The target is a protein-tyrosine-phosphatase from Leptospira.

Target sequence: MKEKIKVLFICLGNICRSPAAEGAFQNLVNQRKLEHIFEIDSCGTSGYHDGDLADPRTRKIAEKRGIRLTHRSRKLKKTDLAHFDYLLVMDENNFLDVISLTNEKKIQEKIFLFGKFRSDAGAPIVPDPYYKNETAFENVQDLVEDCSLGFLNFLGVDECLK

Starting minibinder sequence: MTEEERKLLFALRELLIYFAQNGPEGNEELYEFAISKAIELRKKHGLEDPHARRKFYEEYLKEQ

Backbone model:
């Protein structure tokens, strides 16, 4: 009967950053036994990789963290904007791509830089690792795990369950 | 793209990050300008394709 909190992670291709973020947040939600109150998905601002699993480098790092990524890439749909409560983008280009699809203020207010939720004073950006090395992919995984915790704390769900 | 336009795209990037973090409250005119101008520059320079933008920003940031 209660509606779920609907979270959508968005990057360019939906193979590196947003699948990693989706997996990290889902894993955290499962650890906290909150899976029944969340609907979690990811997509890309481009459809170039539609139907593909996450990048092998992303999957390798996630698997080392106990996270199996099974999501297949898909392009962002305009109906996603109304359906999801939180539209979590990885960088300013993703932000501009998403916000340019709507003039509705209520929808625009759902768009957040996921990196905003990091625990340290770093930039609120999840950097694109695509043309970079294994360390960049590890850093992305570390960052999305950290931001997942910060985002969950921001939502205050534990208080609501009291 | 001119050097001035490159600097403008960089400045707009930083401004859009600011608004994505903090929201546009109290700065709505600047917010709408930043979005509108970024879209205009993307169109002018063939950067509407996200993959073209990925390569452009990667090269520009490396040069800085």
């Amino acid at each position: 009967m209660k509606e779920k909190i609907k979270v959508l992670f968005i990057c360019l291709g939906n193979i590196c950053r947003s699948p990693a973020a989706e997996g990290a947040f889902q894993n955290l939600v499962n650890q906290r036994k909150l899976e029944h109150i969340f609907e979690i998905d990811s997509c890309g601002t481009s459809g170039y990789h539609d139907g593909d699993l996450a990048d092998p480098r992303t999957r390798k790092i996630a698997e080392k963290r106990g996270i199996r990524l099974t999501h297949r890439s898909r392009k962002l749909k305009k109906t996603d904007l109304a359906h999801f409560d939180y539209l979590l983008v990885m960088d300013e280009n993703n932000f501009l791509d998403v916000i340019s699809l709507t003039n509705e203020k209520k929808i625009q207010e759902k768009i957040f830089l996921f990196g905003k939720f990091r625990s340290d004073a770093g930039a609120p950006i999840v950097p694109d690792p695509y043309y970079k090395n294994e360390t960049a992919f590890e850093n992305v995984q570390d960052l999305v795990e950290d931001c997942s915790l910060g985002f969950l704390n921001f939502l205050g769900v534990d208080e609501c369950l009291k | 793209m001119t050097e001035e336009e490159r600097k403008l795209l960089f400045a707009l990037r930083e401004l859009l990050i600011y608004f994505a973090q903090n929201g546009p409250e109290g700065n709505e005119e600047l917010y709408e300008f930043a979005i509108s101008k970024a879209i205009e520059l993307r169109k002018k320079h063939g950067l509407e394709d996200p993959h073209a933008r990925r390569k452009f920003y990667e090269e520009y940031l490396k040069e800085q």

All structures and effects on binding described here are computed, and none has been tested experimentally.

With R42→H and P50→H installed, the binder is predicted to be far inferior to the starting design, which remains the reference. Binder R42, in helix 2, had made a salt bridge with target D97 and a hydrogen bond to N93, while P50, in helix 3, rested on target L12. The new design cannot be placed reliably on the target, and neither change can be blamed alone.

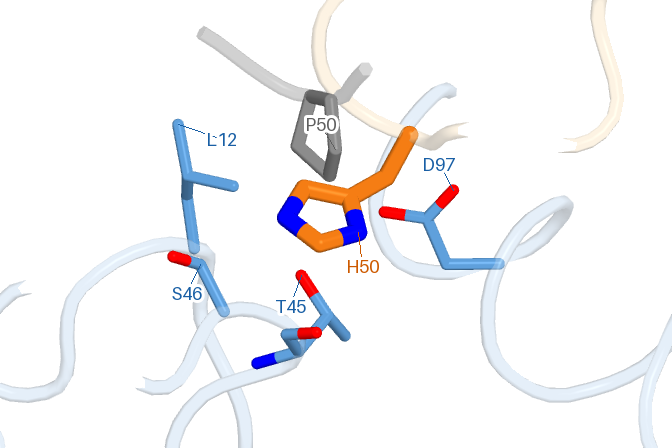
P50→H near target L12, T45, S46 and D97, with the old side chain gray, the new one orange and target residues blue. Each close-up shows one of several predicted models, with close polar atoms joined by dashes; the text follows the consensus of the predictions, so the two can differ.

The modeled grip of the design with E28→A and R54→K is about as tight as before, and neither change is kept. Binder position 28 has no stable target contact in either form. In helix 3, K54 preserves the salt bridge to target D128 and the packing against L12, Y130 and Y131, suggesting that either positive side chain serves in this pose.

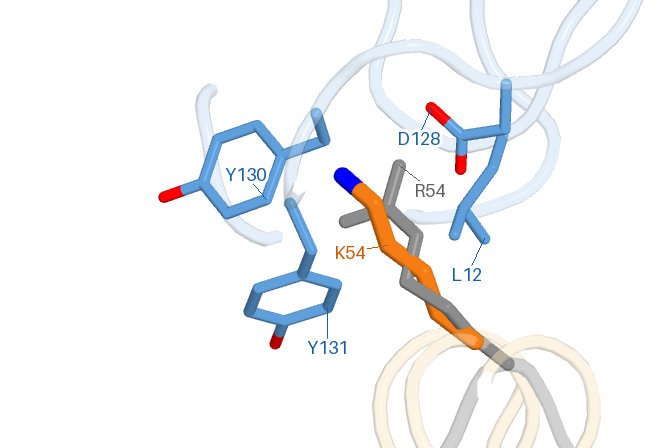
R54→K with target L12, D128, Y130 and Y131.

The Y31→D design's affinity is estimated to be lower than that of the reference. In helix 2, Y31 grazed target F95, I99 and Q108, whereas aspartate makes no lasting contact. Binder L16 also leaves target L96. A charge may suit this largely nonpolar patch poorly, even though binder E28 gains a salt bridge to target K105.

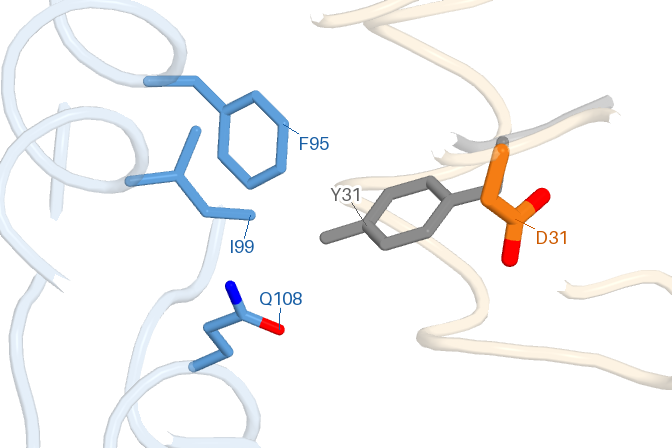
Y31→D with target F95, I99 and Q108.

Upon Q21→I, the complex is expected to form more readily, and this design becomes the reference. In helix 1, Q21 touched target P124 and made a backbone hydrogen bond to K116. Isoleucine lacks that bond in this model but contacts both target L113 and P124, while binder L16 gains target F95. A nonpolar side chain plausibly fits these hydrophobic neighbors better.

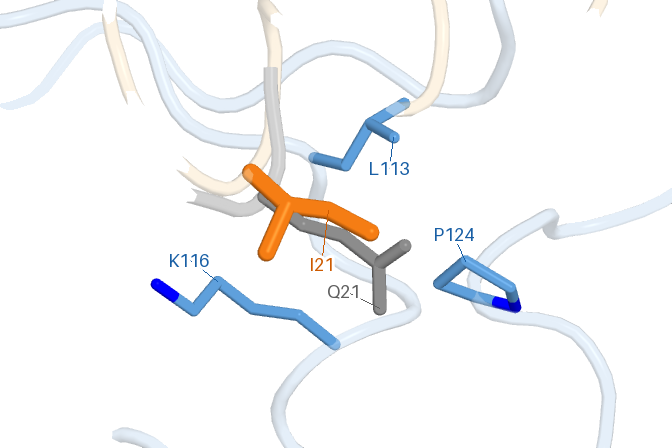
Q21→I with target L113, K116 and P124.

The L9→Y design is predicted to bind much less strongly. In helix 1, L9 had no regular partner on the target, and tyrosine only brushes target N93 and L96. Meanwhile, binder A20, I21 and I35 lose their respective contacts with target F95, L113 and L96, so the larger ring may disturb hydrophobic packing in this pose.

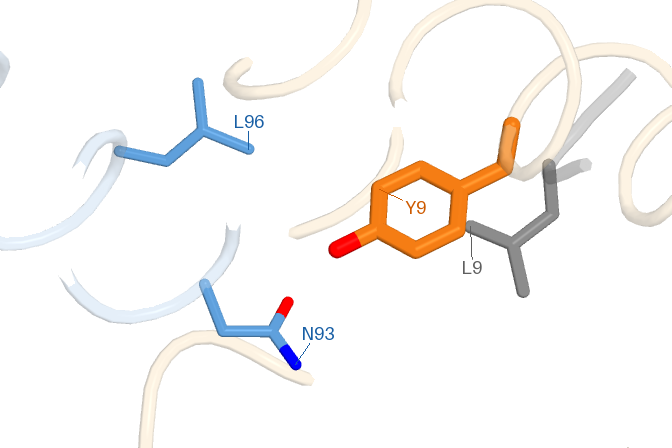
L9→Y with target N93 and L96.

With R53→S installed, the binder is predicted to be far superior, and it becomes the reference. Serine gives up a helix 3 salt bridge to target D97, which it scarcely reaches, and the pose shifts. Binder R13 moves from target E92 to L96, while binder I35 and I39 gain target Q108 and S100, respectively. The short side chain may permit a better overall fit that outweighs the lost charge pairs.

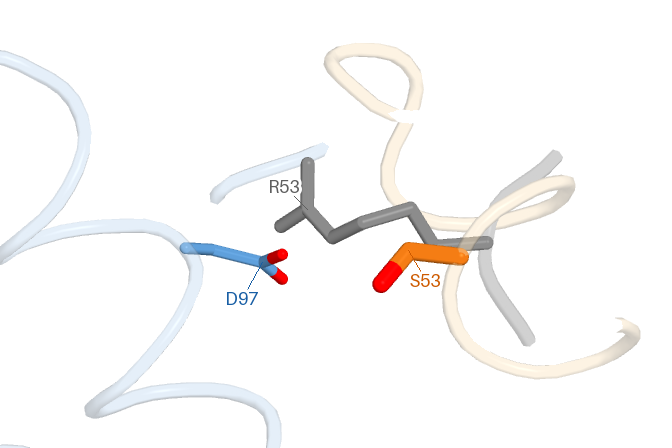
R53→S with target D97, the old binder overlaid on the new pose.

The design with L9→Y and E32→Y has a tighter computed grip than before, and both changes pass into the reference. In helix 2, E32 only skimmed target K105 and Q108, whereas tyrosine lies against both and hydrogen bonds to E109. Binder Y9 makes no persistent target contact. The contacts point to Y32 as the source of the gain, but that change is not tested alone.

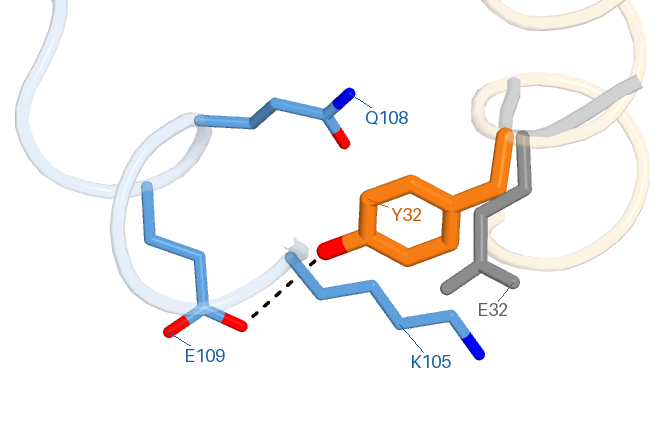
E32→Y with target K105, Q108 and E109.

The P50→N design's estimated affinity is far below that of the reference. Proline sat against target L12, T45 and S46. Asparagine instead hydrogen bonds to the target T45 backbone and touches D97, and binder H51 loses its packing against target S46. The new polar contacts apparently cannot replace the fit of the compact, rigid ring.

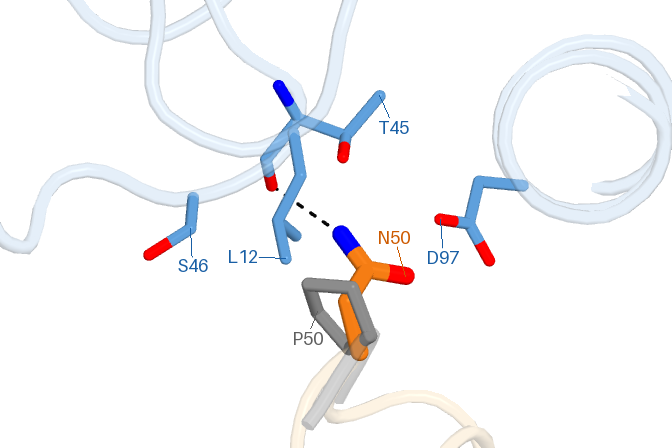
P50→N with target L12, T45, S46 and D97.

Upon Y32→Q and R54→Q, the complex is expected to form much less readily. Binder Q32 offers only a hydrogen bond to target Q108 in place of the ring's broader contacts. Binder R54, which in the current pose pairs with target D97, gives way to a glutamine that still reaches target L12 and N93 but cannot form the salt bridge. Either loss could account for the decline.

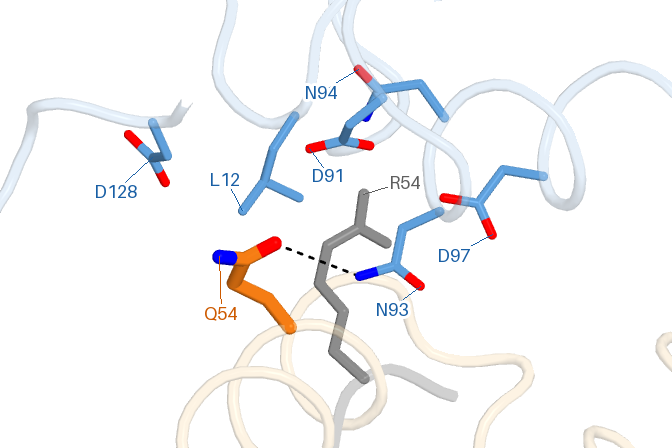
R54→Q with target L12, N93, D97 and nearby residues.

The design with I17→R and I35→Y is predicted to bind far less strongly. Binder I17, in helix 1, lay against target E92, and I35, in helix 2, against target I99 and Q108. No dependable pose emerges with the replacements. Both are larger and may crowd the interface, but their effects cannot be separated.

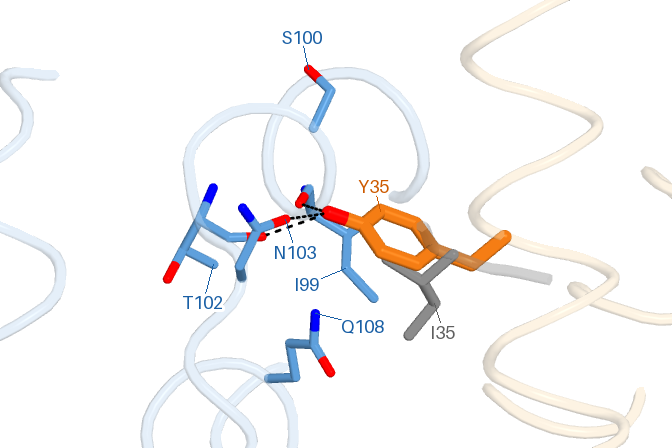
I35→Y with target I99, S100, T102, N103 and Q108.

With R42→V installed, the binder is modeled as far inferior. Arginine formed a salt bridge with target D97 and touched S100, and without it the binding arrangement is uncertain. Valine is short and uncharged, so the result suggests that this position needs reach and positive charge, consistent with the earlier design containing H42.

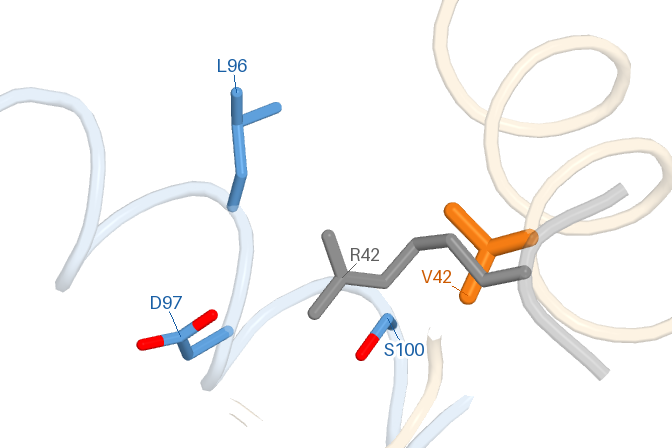
R42→V with target L96, D97 and S100.

The P50→Y design's predicted grip is much looser than before. Tyrosine keeps target L12 and S46, adds Y48 and hydrogen bonds to H49, but the pose shifts. Binder R13 loses target N93 and L96, and binder A20 loses target F95. The bulky ring seems to gain local contacts at the expense of helix 1.

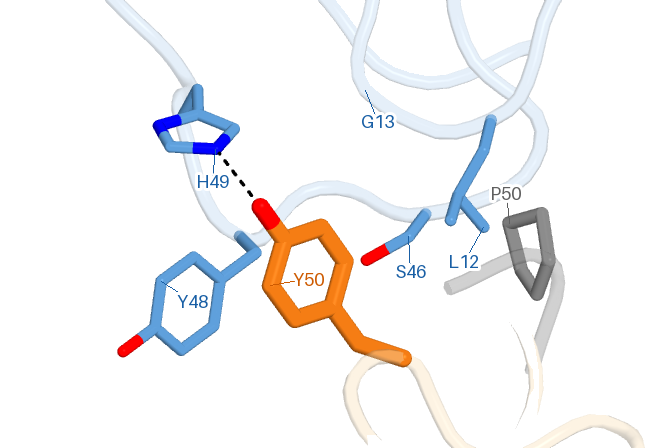
P50→Y with target L12, G13, S46, Y48 and H49, the old binder overlaid on the new pose.

The R54→N design's affinity is estimated to be far lower than that of the reference. Asparagine still touches target L12 but loses N93 and the salt bridge to D97, and several helix 1 contacts rearrange. Made alone, this change supports the inference that binder position 54 needs a long, positive side chain.

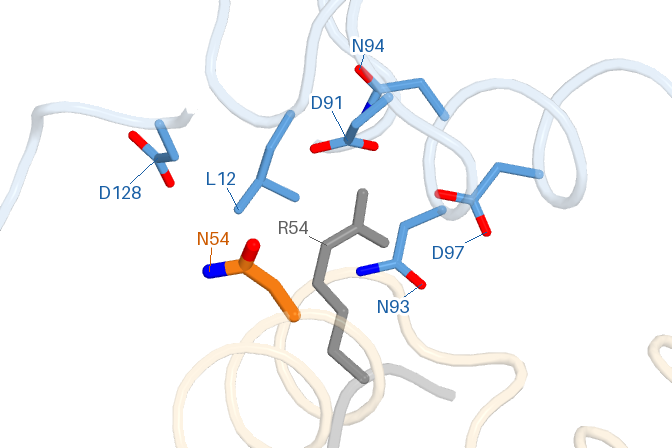
R54→N with target L12, N93, D97 and nearby residues.

Upon I17→L and R54→Y, the complex is computed to form far less readily. Binder L17 retains the contact with target E92, whereas Y54 loses target L12 and D97 and only grazes N93. The loss of arginine is the likelier cause, although a contribution from leucine cannot be excluded.

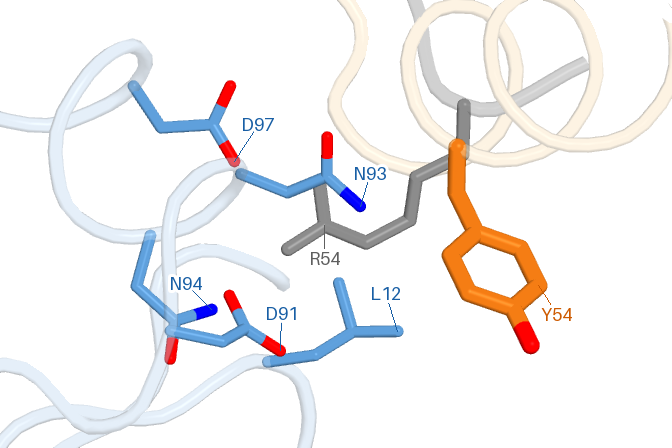
R54→Y with target L12, D91, N93, N94 and D97.

The L16→K design is expected to bind much less strongly. In helix 1, L16 made a hydrophobic contact with target L96, and the lysine design has no well-defined pose. Placing a charge against this nonpolar side chain is probably costly.

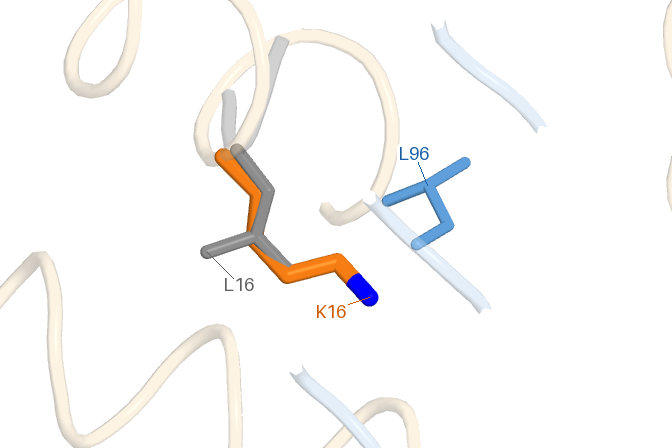
L16→K with target L96.

With A20→L installed, the binder is predicted to be far inferior. Like alanine, leucine contacts target F95 and L113 from helix 1, and it adds a backbone hydrogen bond to K116, so the local contacts do not explain the result. Its bulk may displace other parts of the binder, since Y32, R42 and R54 lose their respective packing against target Q108, S100 and L12.

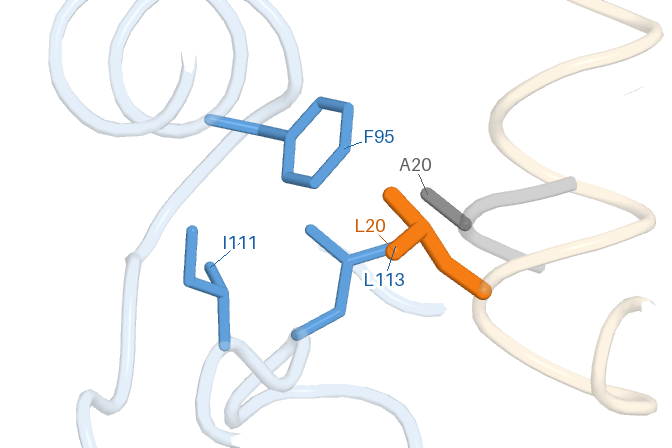
A20→L with target F95, I111 and L113.

The R13→K design's modeled grip is much looser than before. In helix 1, lysine keeps arginine's hydrogen bond to target N93 and contact with L96, and adds E92. Elsewhere, binder A20, I21 and Y32 lose interactions with target F95, K116 and Q108, respectively, while other contacts form. These exchanges give no clear explanation, but positive charge alone appears insufficient here.

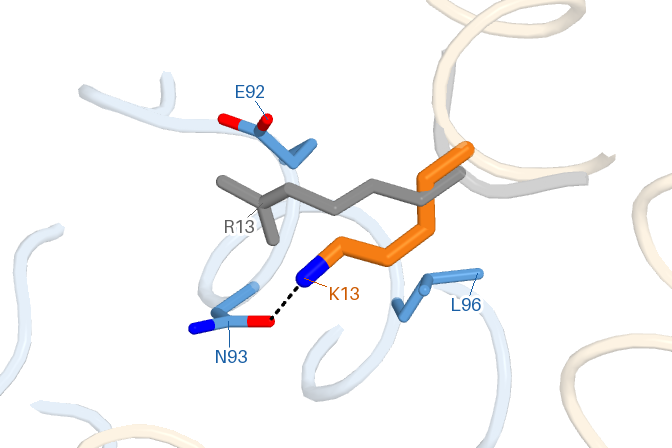
R13→K with target E92, N93 and L96, the old binder overlaid on the new pose.

The best design overall carries L9→Y, Q21→I, E32→Y and R53→S. It is predicted to bind far better than the starting design, and its interface is modeled with confidence.

Final sequence: MTEEERKLYFALRELLIYFAINGPEGNEELYYFAISKAIELRKKHGLEDPHASRKFYEEYLKEQ

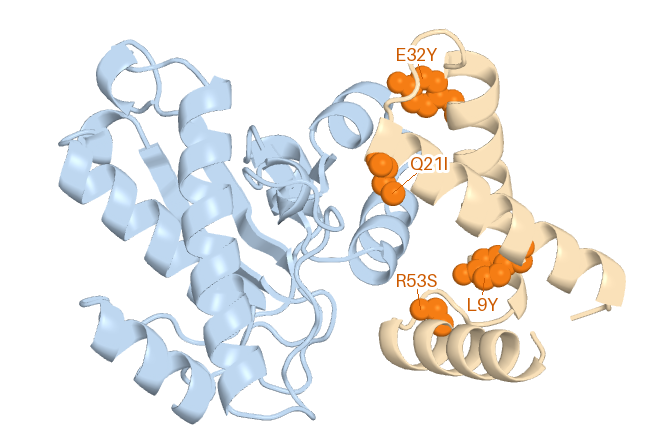
The final complex, with the target pale blue, the binder pale orange and side chains that differ from the start as orange spheres.

The predictions favor a binder that covers the target's nonpolar F95, L96, I99, L113 and P124 and supplies polar partners around them. On binder helix 1, this means hydrophobic L16 and I21, a small A20, I17 against target E92, and arginine rather than lysine at position 13 to meet target N93. On helix 2, the favored set is an aromatic Y32 against target K105, Q108 and E109, aliphatic I35 and I39, and R42 paired with target D97. On helix 3, P50 and H51 fit against target L12 and S46, a long, positive R54 also pairs with target D97, and serine is preferred to arginine at position 53.

The predictions disfavor a charge in place of binder L16 or Y31, added bulk at position 20, replacement of P50, and loss of positive charge at position 42 or 54. They also caution against judging a change by its own contacts, since a local gain can come with a poorer fit across the rest of the interface.